The binder covered a largely hydrophobic surface of a bacterial DUF2283 domain-containing protein, made up of strands, neighboring loops and a short helical stretch. All structures and outcomes here were computed predictions, and none came from an experiment.

Target sequence: MKVKYFEDTDTAYVELLDKPVFETREISENILIDVDEKGNLVSMTIEHAKENAGLWEFSYQEIPHRETA

Starting minibinder, 89 residues: SIHLNRREQKELSNVIGLYVIRSLRYIVQADALAEQGEPEEVVEFFVSKARETNEIIRTLAQYSDEKEAYFQILGFGEELLDKIQARFN

A model of the two together, with the target as the first chain:
Amino acid sequence: MKVKYFEDTDTAYVELLDKPVFETREISENILIDVDEKGNLVSMTIEHAKENAGLWEFSYQEIPHRETA
Amino acid sequence: SIHLNRREQKELSNVIGLYVIRSLRYIVQADALAEQGEPEEVVEFFVSKARETNEIIRTLAQYSDEKEAYFQILGFGEELLDKIQARFN
Repeated sequence: MKVKYFEDTDTAYVELLDKPVFETREISENILIDVDEKGNLVSMTIEHAKENAGLWEFSYQEIPHRETA
Repeated sequence: SIHLNRREQKELSNVIGLYVIRSLRYIVQADALAEQGEPEEVVEFFVSKARETNEIIRTLAQYSDEKEAYFQILGFGEELLDKIQARFN
């Protein structure tokens, strides 16, 4: 699992599998999922990550550079 | 079984979503602490919190129109927790 945080949009991206995305849909107010053609989960996006659930600690995982927190 | 209307499904999904985010935070924290070489008991605290949160998600997700998606998120989360704990065996 790879997690990337984008400070400019306050968005966390969680990559679960390295597979093509067939469909993206919102499953809750701040969570989008990406699924393959069979409906298997590939990745997900958490919007307003620091604003909505205190995800600011989350932003330190898998950050390759000093651009996010 | 309980049948929820569109408004209730939206409210339920928003509640589940908050628990999903919380669980992921605990998993990420547990993984980071393990990678940093922190003591097992410190890592296990966050593993335990993540598993507790996952059980709440599992209970609530049964009533969601999006339950298959939530169950897949839970499956990945539990697999990661198992891998984190395996580092100490």

At the start, binder helix 1 ran past target I27, S28, E29 and I31, while helix 3 lay against target L16, L17, I27, L41 and M44. Each mutant was built on, and compared with, the best design so far, called the template. Residues belong to the binder unless marked as the target's.

R25→G was favored by the calculation and became the template. The helix 1 arginine had rested against target L55, whereas glycine only grazed target W56, and L18 gained a contact with target N52. Glycine usually costs helix stability, so removing the long side chain may have compensated by letting the helix settle better.

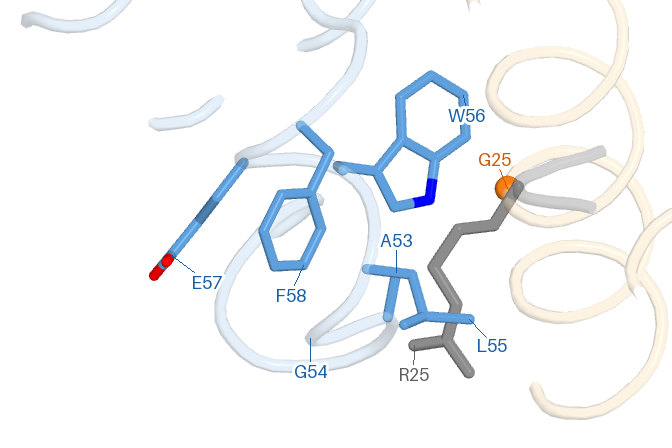
R25→G near target L55, W56 and F58, with the old side chain gray, the new one orange and target residues blue. The close-ups each come from a single predicted structure, whose polar contacts are dashed; a bond that most other predictions lack is treated as absent in the text.

G17→A/E66→L/A69→M was far less likely to bind, by the model. A17 met target I31 and M69 reached target I33, but loop residue 66 lost its salt bridge to target R25, and S13 stopped packing against target S28. The missing charge pair or crowding at position 17 could have outweighed the added hydrophobic contact.

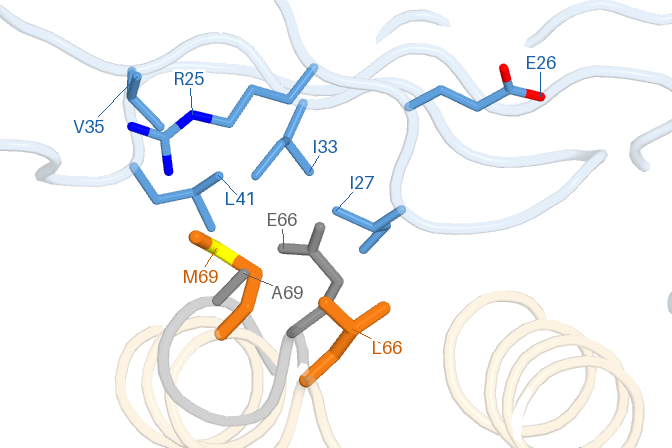
A69→M and E66→L beside target R25, I27 and I33.

S13→K/F76→P was strongly disfavored. Lysine gave up the serine's hydrogen bond to the target I27 backbone, proline kept target L16 but lost target L17, and L18 left target N52. Proline probably also distorted helix 3, although the two substitutions were not separated.

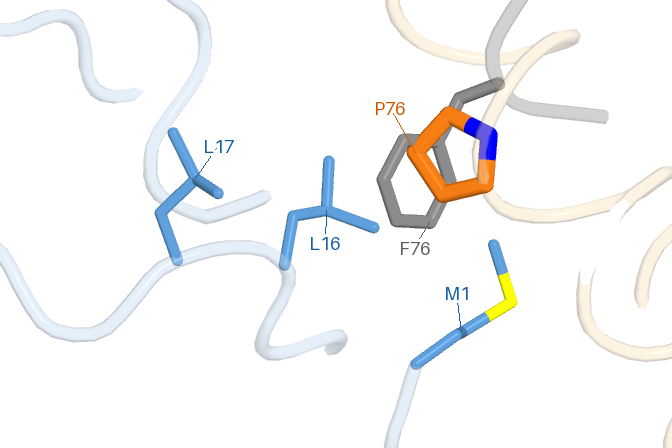
F76→P facing target M1, L16 and L17.

F76→L alone made binding less likely in the model. Leucine still touched target L16 but no longer reached target L17. Since leucine is hydrophobic and suits a helix, the loss suggested that this target loop needed the breadth of the aromatic ring.

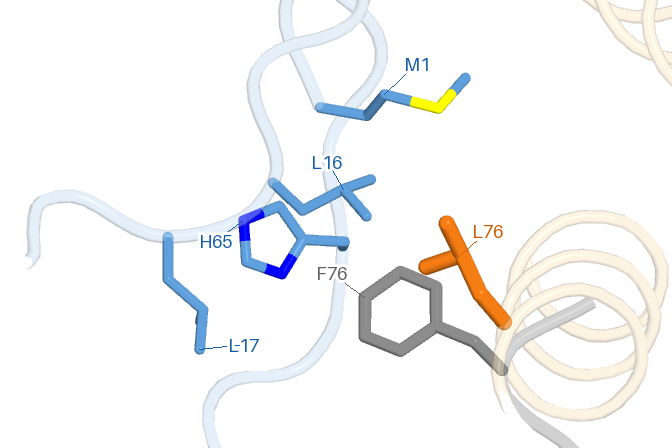
F76→L with target M1, L16, L17 and H65.

For S13→A/I27→S/Q72→R, the calculation came out heavily against the mutant, and it could not be placed reliably on the target. In the template, S13 had hydrogen-bonded to the backbone of target I27, and Q72 to that of target G39 and L41. Binder I27 had only brushed target M1, so serine there may instead have weakened the binder's own fold.

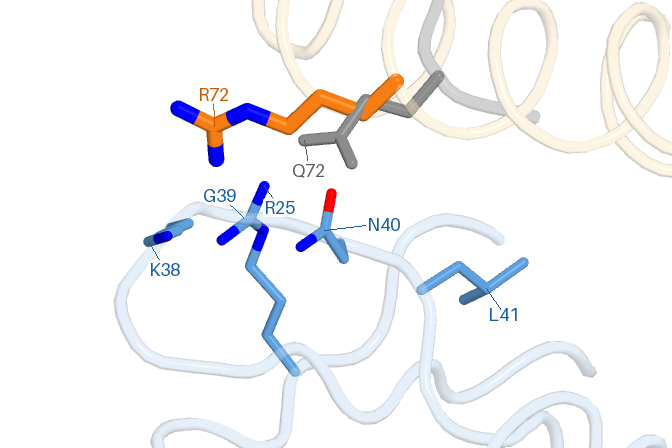
Q72→R near target R25, G39, N40 and L41.

V20→D/I21→F was judged much less likely to bind, with no dependable binding position. Both original residues had lain against target I31, and I21 also against target I46, N52 and A53. A carboxylate is costly to bury in such a patch, and phenylalanine may have been too bulky; either could have been responsible.

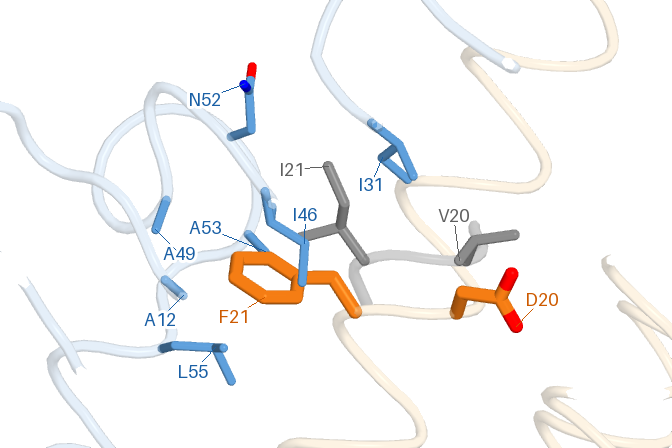
V20→D and I21→F among target I31, I46, N52 and A53.

N14→H/Q72→T was disfavored by a wide margin. Histidine kept a hydrogen bond to target E29 but lost the one to its backbone. Threonine still touched target L41 but made no bond to the backbone of target G39 or L41, presumably being too short. Both changes pointed to the value of reaching exposed target backbone.

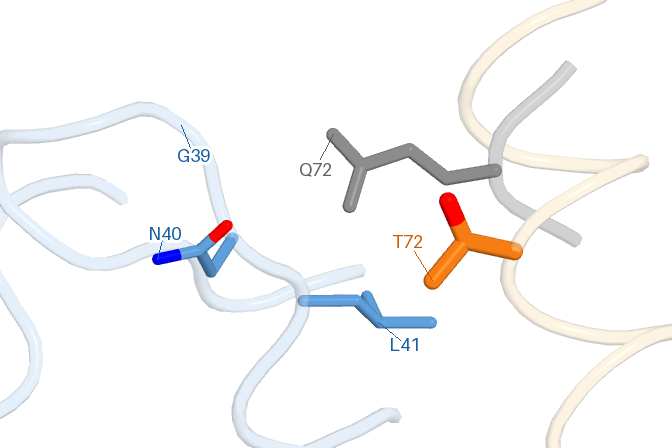
Q72→T beside target G39, N40 and L41.

With L18→R/Q29→I/E66→I, modelled binding became far less likely. I29 gained packing against target L55, but R18 lost the leucine's contact with target N52, and I66 retained target I27 without the salt bridge to target R25. Removing E66 had again accompanied a large decline, though never on its own.

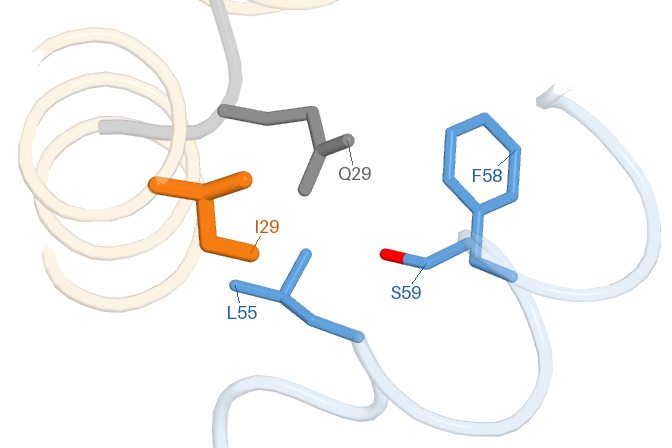
Q29→I near target L55, F58 and S59.

S13→R/A69→I was more likely to bind, by the model, and both substitutions entered the template. Arginine kept the backbone hydrogen bond to target I27 and packed against that residue, while isoleucine extended position 69 to target I33. Fuller coverage of these strands apparently offset the loss of the L18 contact with target N52 and of the backbone bonds from Y70 to target I27 and from Q72 to target G39.

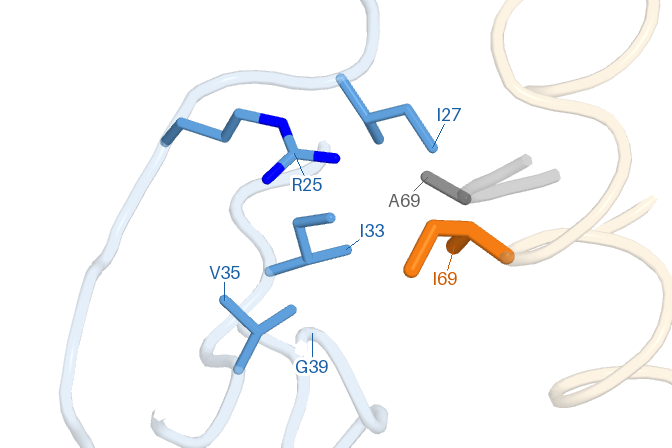
A69→I facing target I27, I33 and V35.

G17→S/V20→Q/F76→L was strongly disfavored, and the calculation settled on no trustworthy complex. F76→L had already been unfavorable on the previous template. The other substitutions put larger, polar side chains at positions next to target I31, which plausibly added to the cost.

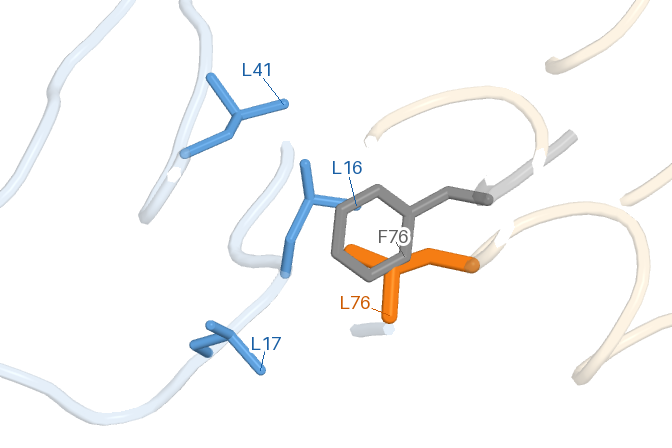
F76→L with target L16, L17 and L41.

R13→I/L18→Y/A32→N left the design much less likely to bind in the prediction. Isoleucine touched target S28, but the hydrogen bond to the target I27 backbone was gone. Neither Y18 nor N32 held a consistent target contact, leaving that bond as the most visible candidate for the decline.

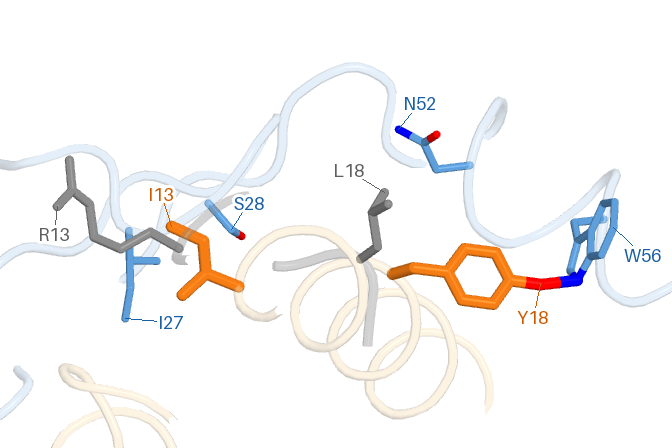
R13→I and L18→Y with target I27, S28, N52 and W56.

E68→D was neither favored nor disfavored by the calculation, and was not kept. Neither acid at this helix 3 position engaged the target steadily. Q72 regained its bond to the target G39 backbone, with no evident benefit.

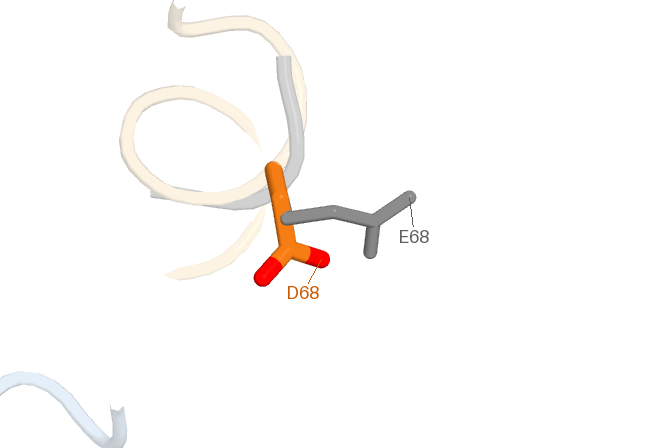
E68→D, with no target residue close enough to be drawn.

N14→D left the predicted likelihood of binding about the same, so the template kept N14. Aspartate preserved the hydrogen bond to the target E29 backbone while bringing a like charge near that glutamate, and V28 lost contact with target V3. The retained bond may explain why the substitution was tolerated.

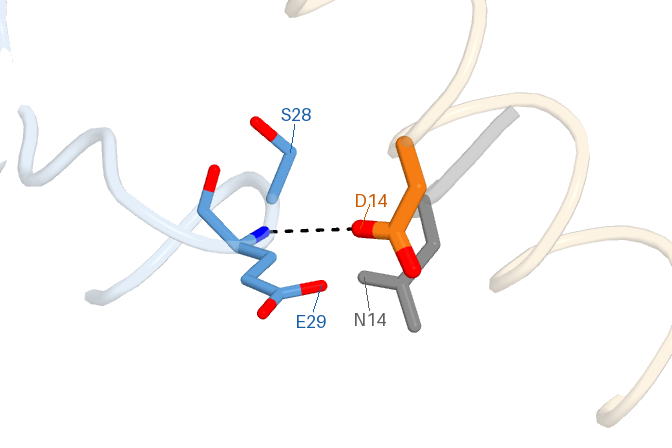
N14→D beside target S28 and E29.

Y70→F/G77→W/L80→G was favored by the model and carried forward whole. Where G77 had made no lasting contact, tryptophan lay against target M1, V14 and M44. G80 gave up the leucine's contact with target M1, perhaps making room for the ring, and F70 stayed on target I27. Elsewhere, F76 reached target L41, L18 returned to target N52, and Q72 bonded to the target G39 backbone again. Tryptophan seemed the likeliest contributor, but no mutant isolated it.

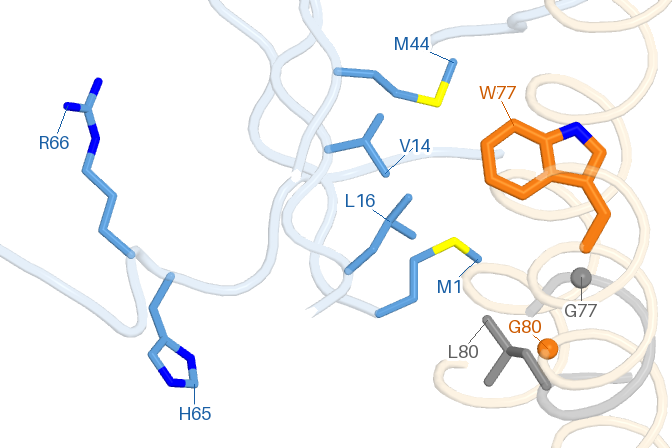
G77→W and L80→G near target M1, V14, L16 and M44.

L33→V made no appreciable difference to the calculation and was set aside. This helix 1 position had no stable contact with the target before or after.

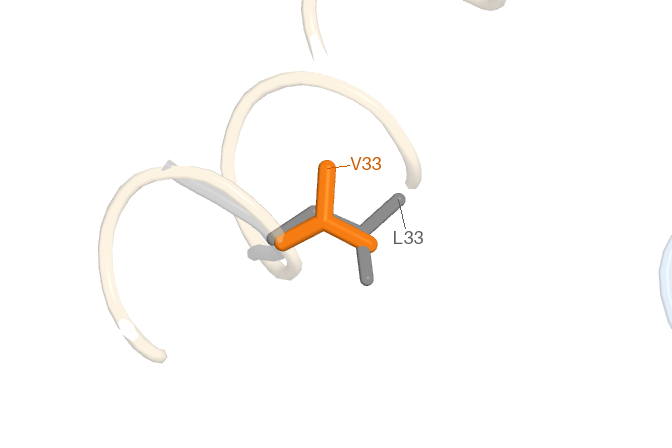
L33→V, with the old binder laid onto the new pose and no target residue near enough to be drawn.

L24→V/L33→V/I73→R was far less likely to bind, by the model, which found no convincing placement for it. L24 had touched target M1, and I73 had sat against target L41 and M44. Because L33→V alone was neutral, suspicion fell on the other two, especially the charged arginine at a hydrophobic site.

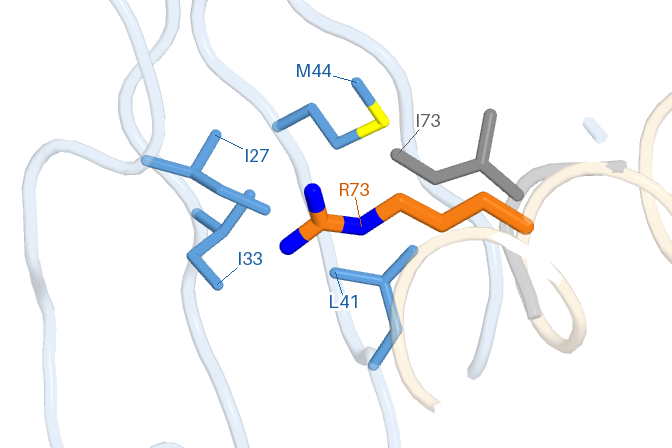
I73→R, with the mutant laid onto the earlier design's pose, among target I27, I33, L41 and M44.

The best design overall carried S13→R/R25→G/A69→I/Y70→F/G77→W/L80→G. It was strongly favored over the start by the calculation, and its interface was predicted with confidence.

Final sequence: SIHLNRREQKELRNVIGLYVIRSLGYIVQADALAEQGEPEEVVEFFVSKARETNEIIRTLAQYSDEKEIFFQILGFWEEGLDKIQARFN

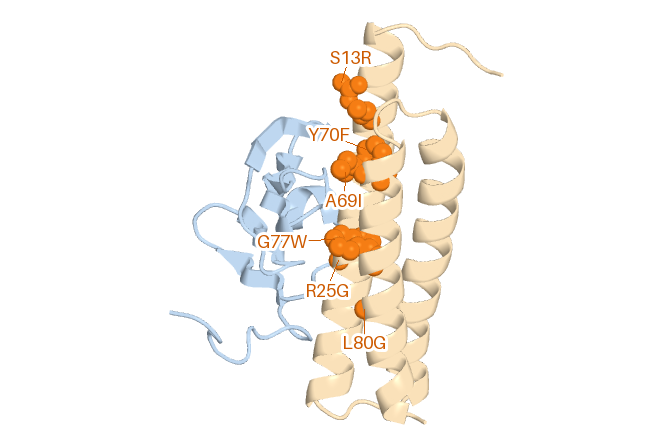
The whole final complex, with the target pale blue, the binder pale orange and side chains that differ from the start as orange spheres.

Taken together, the predictions favored broad hydrophobic coverage from two helices. On helix 1, this meant aliphatic V20 and I21 over target I31, and glycine rather than arginine at position 25. On helix 3, it meant I69 and F70 on target I27, I73 on target L41 and M44, an aromatic ring at 76 spanning target L16 and L17, and W77, paired with a small residue at 80, against target M1, V14 and M44.

Around that core, the favored designs kept polar anchors: hydrogen bonds from positions 13 and 14 to the backbone of target I27 and E29, Q72 reaching the backbone of target L41, and E66 opposite target R25. Positions 33 and 68 tolerated conservative changes. The predictions argued directly against leucine in place of F76. On the weaker evidence of combined substitutions, they also argued against dropping the anchors, placing proline in helix 3, or putting polar or charged side chains at positions 20 and 73.